# Nanobody substitutions against a Spiroplasma GGDEF domain-containing protein

Target sequence: MMDNNTLLLIDKNYRGNLNVSLLVIRKIVSYALRDMTEQFFADQIKCRIYEDNFLHIFVSGKVLQAENLPVLAQELYDAIKKELDYTLKIKPKNININFHH

Starting nanobody (VHH) sequence: QVQLVESGGGVVQAGGSLRLSCAASGSISVIFYMAWYRQAPGNVRRLVAAIRLGGGSANYEDSVRGRFTISRDNAENTVSLQMNSLKPEDTAIYYCNVGYLDDSSDNIIHSWGQGTQVTVSS

This is the structural model for those sequences.
């Protein structure tokens, strides 16, 4: 069971550390996918911190309308990157998209 | 747990209209989409329309695009399906579906309503 209360360090300055929970990151990722429902039905969003504070994101879901899977994967990837940059100014180490039927 | 109550089904003549409504209640963390599915006799349940909460776009099955409109009303956690220009092919049991994050796992949880019958007579 992943602990969604695990913290990612996102900023460090003379006043201290700014941390965000993995649950908050999961919510941002879910919001990032808001415009992709025509093509993709998400059933899992997993966020993990590996090594020294590296964020990894895993999204699993069903393809609703099969067209070009590499293009769909790139669109999902870009949406997640954009939202995390906009909201938290962070870049995940990896975003993995898993399609199933 | 989330509980869903559907309403608005019935019998209508071809070319007519119906409005389905679905209200979600219960312990909800974050709803990220609401949807309508339908199932005709002898067929699998298929997506009709979905809408993401938070201002996302709606998506539709090709056969209903332009005729059906999914919307979220001002009372959060309620979704409607306006069905215009109904055809006999639209006859089915219509099911409400809600997707929300499970705060204690990686899963997105889906809850289903009991279904409401829509019958379109020719």
């Amino acid at each position: 069971m992943m602990d969604n209360n695990t913290l990612l360090l996102i900023d460090k300055n003379y006043r201290g550390n700014l941390n965000v929970s993995l649950l908050v990151i999961r919510k941002i990722v879910s919001y990032a996918l808001r415009d992709m429902t025509e093509q993709f039905f998400a059933d899992q969003i997993k966020c993990r911190i590996y090594e020294d504070n590296f964020l990894h994101i895993f999204v699993s879901g069903k393809v609703l309308q099969a067209e070009n899977l590499p293009v769909l994967a790139q669109e999902l990837y870009d949406a997640i990157k954009k939202e995390l940059d906009y909201t938290l100014k962070i870049k995940p180490k990896n975003i993995n998209i898993n399609f199933h039927h | 747990q989330v509980q869903l109550v559907e309403s608005g089904g019935g019998v209508v003549q071809a070319g007519g209209s119906l409005r389905l409504s679905c209200a979600a209640s219960g312990s909800i963390s974050v709803i990220f989409y609401m949807a309508w599915y339908r199932q005709a006799p002898g067929n699998v349940r298929r997506l009709v329309a979905a809408i993401r909460l938070g201002g996302g776009s709606a998506n539709y099955e090709d056969s209903v695009r332009g005729r059906f409109t999914i919307s979220r009303d001002n009372a959060e956690n309620t979704v409607s399906l306006q069905m215009n220009s109904l055809k006999p092919e639209d006859t089915a049991i219509y099911y409400c579906n809600v997707g929300y994050l499970d705060d204690s796992s990686d899963n997105i949880i889906h809850s289903w309503g009991q279904g409401t019958q829509v019958t379109v007579s020719s």

The site on this Spiroplasma protein comprised a helical face (Leu23 to Leu33), a loop (Arg34 to Glu38), a strand (Phe41 to Arg48) and the N-terminal Met2 and Asn4. Numbering runs sequentially along each chain, not by an antibody scheme. All structures and outcomes here were model predictions, untested by experiment.

Each mutant was built on and compared with the baseline, the best design up to that point. The starting baseline had no reliably modelled binding pose.

## S57A

S57A trimmed Ser57 in CDR2, whose contacts were unknown. The mutant was predicted to bind about as tightly as the baseline. Ala57 made no lasting target contact and was not kept.

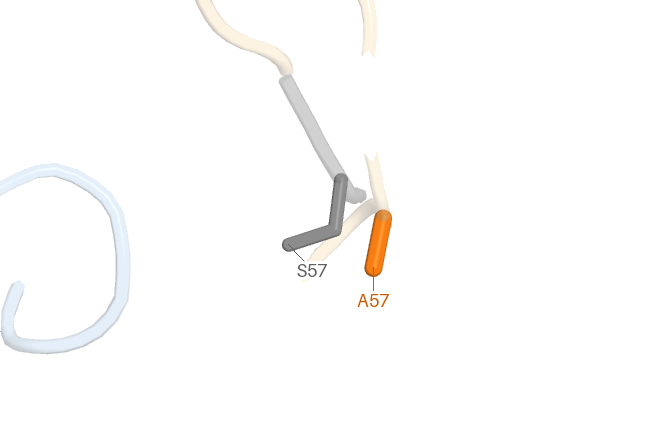
S57A, with no target residue near enough to draw; close-ups show old side chains gray, new ones orange and target residues blue. Here and below, any dashes link polar atoms that lie close in one sampled model; only those that persist from model to model count as bonds in the text.

## D102T

D102T replaced Asp102 in CDR3, also without known contacts. The predicted verdict was greatly improved binding, and this became the baseline. A pose emerged in which Thr102 hydrogen-bonded through its backbone to the target's Arg26. That contact did not explain the side-chain preference, though threonine may have favored a suitable loop shape.

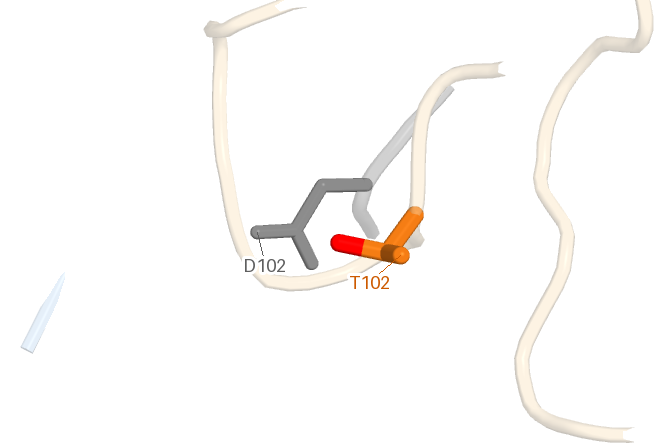
D102T, with no target residue near enough to draw.

## R52L

R52L changed CDR2's Arg52, which rested against the target's Thr37. It was predicted to reduce affinity sharply, and no dependable pose remained. Leucine's side chain cannot hydrogen-bond, which may have suited this polar stretch of loop poorly.

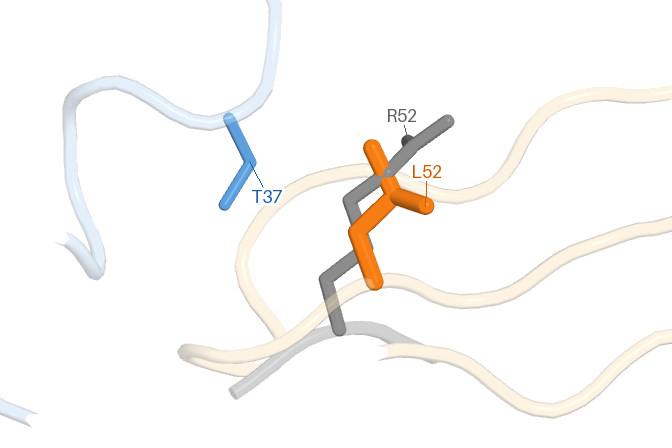
R52L beside the target's Thr37.

## F32K, G54S, L101R and D103P

In CDR1, Phe32 packed against the target's Ser30 and Ile45; in CDR2, Gly54 grazed its Tyr31 and Arg34. CDR3's Leu101 and Asp103 lay against its Arg26 and Leu23, respectively. The mutant was expected to bind far less avidly, and its placement was uncertain. Added positive charge near Arg26 may have hurt, but no substitution was isolated.

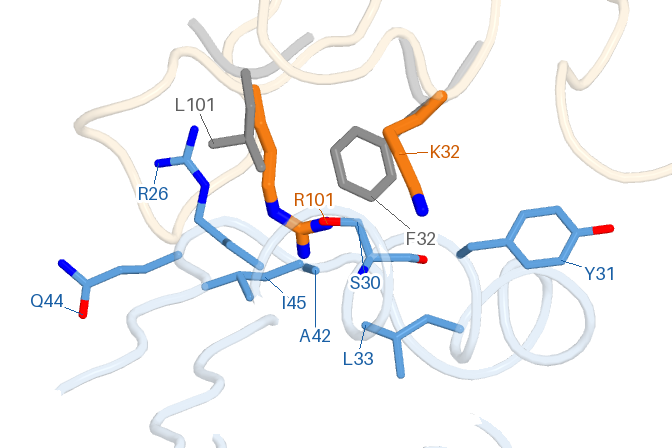
F32K and L101R on the baseline pose, with target residues including Arg26, Ser30 and Ile45.

## S29F and L101W

CDR1's Ser29 brushed the target's Leu23, Arg26 and Lys27, while Leu101 leaned on that same arginine. The mutant was modelled as a much looser binder, with no settled pose. Either aromatic side chain might have crowded the helix.

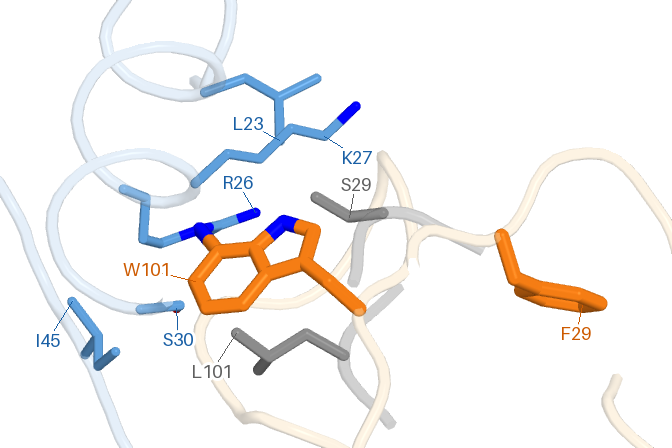
S29F and L101W with the target's Leu23, Arg26 and Lys27.

## S29Y, R52N, L53I and D106I

Ser29 skimmed the target's helix, Arg52 touched its Thr37 and Leu53 its Tyr31. CDR3's Asp106 formed salt bridges with the target's Arg26 and Arg48, paired backbones with Ile45, and packed against Met2, Ile45 and Lys46. The computed verdict was greatly reduced binding, without a credible pose. Removing an acid from between two arginines was one plausible cause.

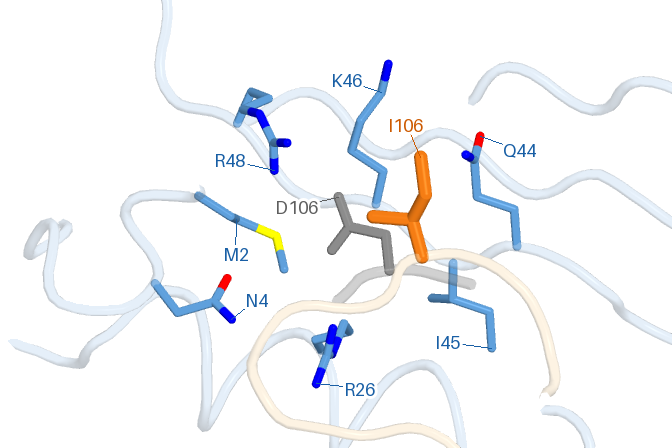
D106I on the baseline pose, with target residues including Arg26, Ile45 and Arg48.

## D103G, S105W, D106E and I108Y

Within CDR3, Asp103 touched the target's Leu23, Ser105's backbone bonded to Arg26, and Asp106 bridged Arg26 and Arg48. Ile108 packed against the target's Ala42 and Asp43, pairing backbones with the latter. These substitutions were predicted to cut affinity steeply, and the pose became unreliable. Glu106 preserved the charge, so added bulk or altered loop shape seemed likelier causes.

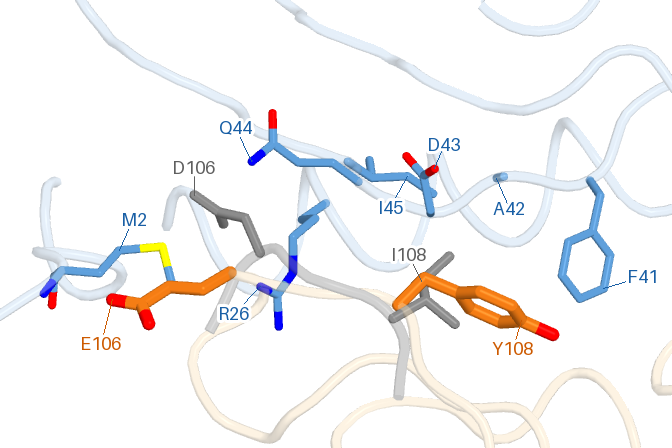
D106E and I108Y on the baseline pose, with target residues including Arg26, Ala42 and Asp43.

## D103E

D103E lengthened the acid lying against the target's Leu23. The mutant was expected to bind far less avidly. Glu103 still touched Leu23, but the pose shifted. The binder's Asp106 traded its salt bridge with the target's Arg26 for a backbone hydrogen bond and stopped packing against Ile45. The binder's Val30 left the target's Ser30, while Leu101 reached Lys27. The cost probably came from this rearrangement rather than from glutamate's local fit.

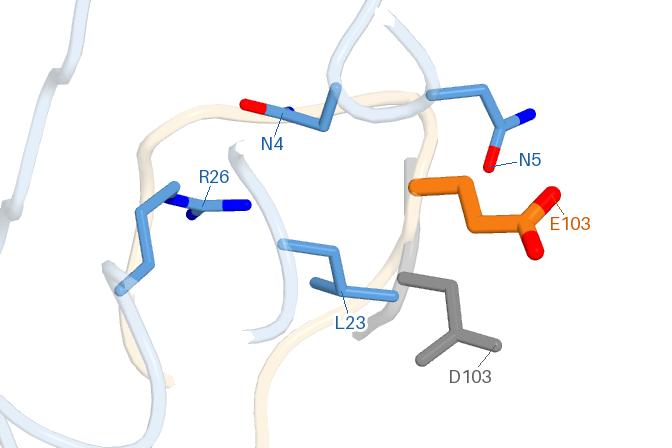
D103E with the target's Asn4, Asn5, Leu23 and Arg26.

## N107G

N107G removed the side chain of CDR3's Asn107, which hydrogen-bonded to the target's Gln44. The mutant was predicted to be a far looser binder and lacked a convincing pose. Glycine probably both forfeited that bond and loosened the segment paired with the target's strand.

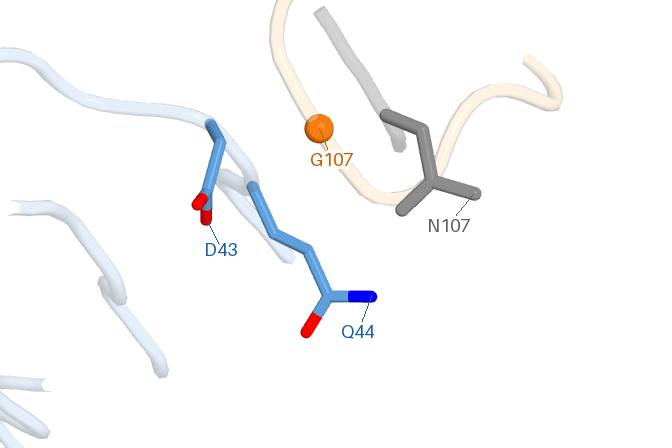
N107G on the baseline pose, with the target's Asp43 and Gln44.

## L53F, G54L, T102V and S105T

Leu53 packed against the target's Tyr31, and Gly54 lightly touched its Tyr31 and Arg34. The backbones of Thr102 and Ser105 bonded to its Arg26. The predicted verdict was much weaker binding, with no trustworthy pose. Crowding in CDR2 or losing the Thr102 hydroxyl could have contributed.

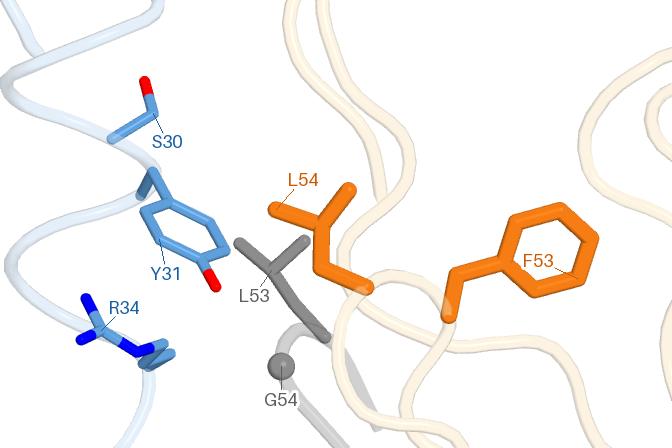
L53F and G54L on the baseline pose, with the target's Ser30, Tyr31 and Arg34.

## G54S and L101V

Gly54 sat close to the target's Tyr31 and Arg34, and Leu101 against its Arg26. The pair was predicted to lower affinity greatly and left the pose unresolved. Serine may have restricted the CDR2 turn, or valine may have reshaped CDR3.

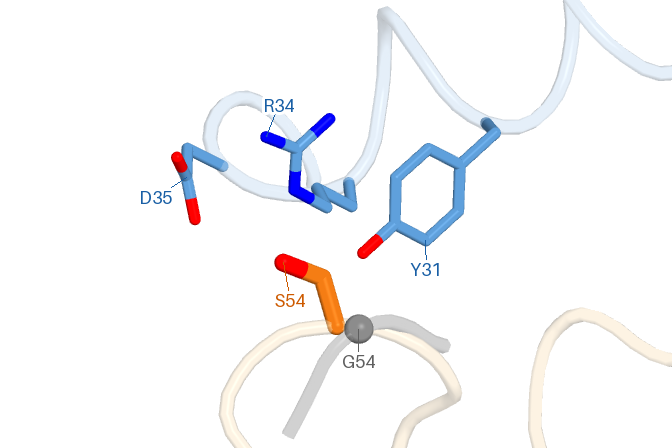
G54S on the baseline pose, with the target's Tyr31, Arg34 and Asp35.

## S29L and V30T

Ser29 only skimmed the target's Leu23, Arg26 and Lys27, while Val30 packed against its Lys27 and Ser30. The mutant was expected to bind more avidly and became the baseline.

Leu29 packed against all three residues that serine had skimmed, and its backbone bonded to Lys27. Thr30 hydrogen-bonded to the target's Ser30 and touched Arg34. Leucine probably suited the hydrocarbon stems of the basic residues, and threonine the neighboring hydroxyl, though neither was tried alone. Elsewhere, the binder's Arg52 gained a salt bridge with the target's Glu38, while the binder's Tyr33, Leu101 and Asp103 lost packing contacts.

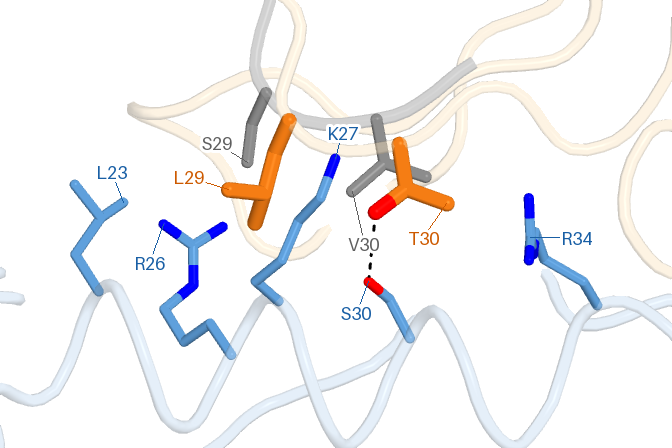
S29L and V30T with the target's Leu23, Arg26, Lys27, Ser30 and Arg34.

## D103E and I108V

Asp103's backbone now bonded to the target's Asn4 and Arg26. Ile108 packed against its Ala42, Asp43 and Ile45, pairing backbones with Asp43. The mutant was modelled as about as tight a binder as the baseline, which stayed in place. Both new residues kept those contacts, and Glu103 also touched the target's Leu23. Preserved backbone bonds probably explained the tolerance.

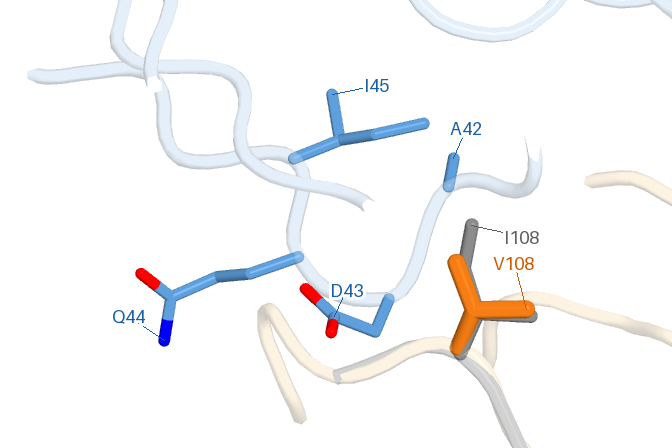
I108V with the target's Ala42, Asp43, Gln44 and Ile45.

## R52Q, D106L, N107Y and I108H

Arg52 and Asp106 formed salt bridges with the target's Glu38 and Arg48, respectively. Asn107 bonded to its Gln44, and Ile108 lay along its strand. The computed verdict was severely reduced binding, with no clear pose. Losing both charge pairs while rewriting the strand-pairing segment was probably too disruptive.

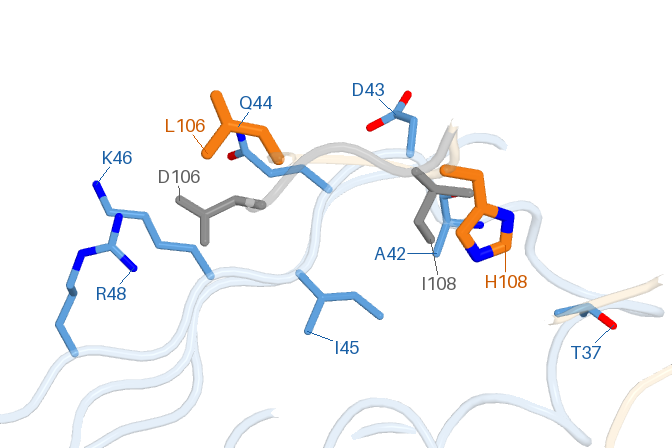
D106L and I108H on the baseline pose, with target residues including Asp43, Ile45 and Arg48.

## R52N

R52N replaced the arginine paired with the target's Glu38. It was predicted to reduce affinity sharply. Asn52 instead packed against the target's Arg34 and Thr37, and the pose moved. The binder's Leu29 lost hold of the target's Lys27, and Thr30 lost its bond to Ser30, although Asp106 reached the target's Met2. With nothing replacing the salt bridge, the shift seemed to unseat CDR1.

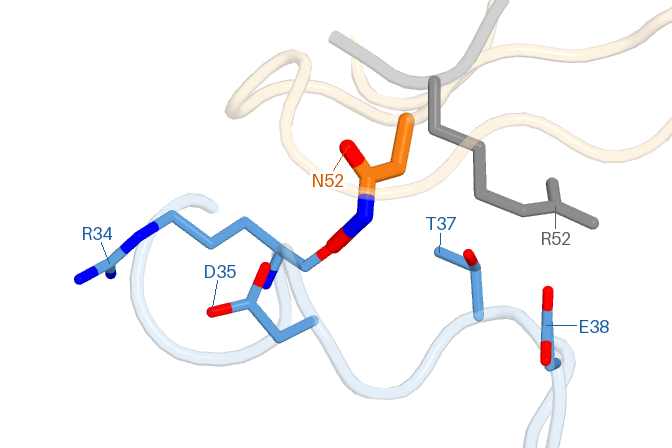
R52N with the target's Arg34, Asp35, Thr37 and Glu38.

## R52N, G56T, G99R and D103E

Arg52 paired with the target's Glu38, and Asp103's backbone bonded to its Asn4 and Arg26. Gly56 in CDR2 and Gly99 in CDR3 had no consistent partners. The mutant was expected to bind more avidly and became the baseline.

Asn52 hydrogen-bonded to the backbone of the target's Met36, Thr56 bonded to its Asp35, and Arg99 packed against its Phe41. Glu103 kept the backbone bonds and touched the target's Leu23. The binder's Leu53 and Gly54 paired backbones with the target's Arg34, which lost contact with the binder's Thr30 and Phe32. This new CDR2 network plausibly compensated for the salt bridge, though no single substitution could be credited.

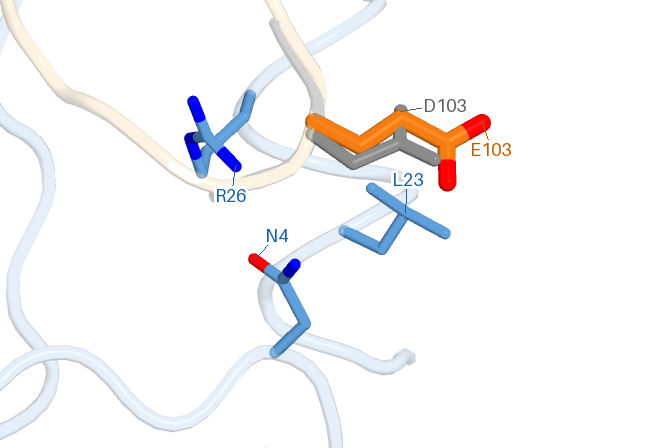
D103E with the target's Asn4, Leu23 and Arg26.

## Final design and target preferences

The best design carried S29L, V30T, R52N, G56T, G99R, D102T and D103E. It had a confidently modelled interface and was predicted to bind far better than the start.

Final sequence: QVQLVESGGGVVQAGGSLRLSCAASGSILTIFYMAWYRQAPGNVRRLVAAINLGGTSANYEDSVRGRFTISRDNAENTVSLQMNSLKPEDTAIYYCNVRYLTESSDNIIHSWGQGTQVTVSS

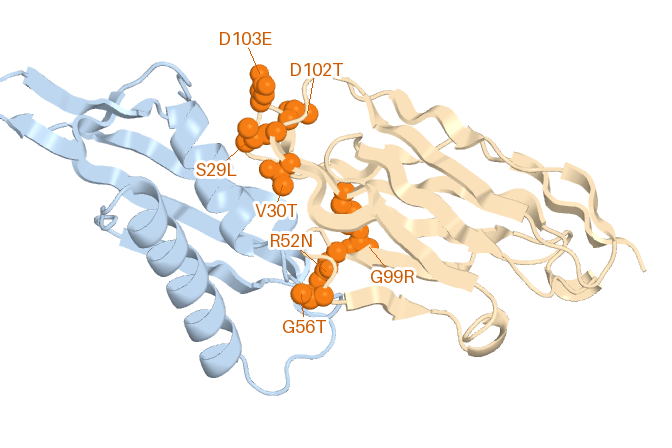
The final complex, with the target pale blue, the binder pale orange and side chains differing from the start as orange spheres.

Against the target's helix, the predictions favored aliphatic Leu29, hydroxyl-bearing Thr30 and aromatic Phe32 in the binder, with Thr102 supporting a CDR3 whose backbone engaged the target's Arg26. Along the strand, they favored acidic Asp106 opposite the target's Arg48, polar Asn107 opposite Gln44, and a branched aliphatic residue at binder position 108. The target's Phe41 was covered by the binder's Tyr33 and Arg99. The target's loop suited either Arg52 pairing with Glu38, or Asn52 and Thr56 hydrogen-bonding to Met36 and Asp35, alongside Leu53 and Gly54.

The predictions argued against leucine at binder position 52 and glycine at 107. Aromatics at 29, nonpolar residues at 106, and replacements of Gly54 or Leu101 also fared poorly, but were tried only in combinations. R52N and D103E each lowered predicted affinity alone yet belonged to the best design, so their value appeared to depend on the accompanying substitutions.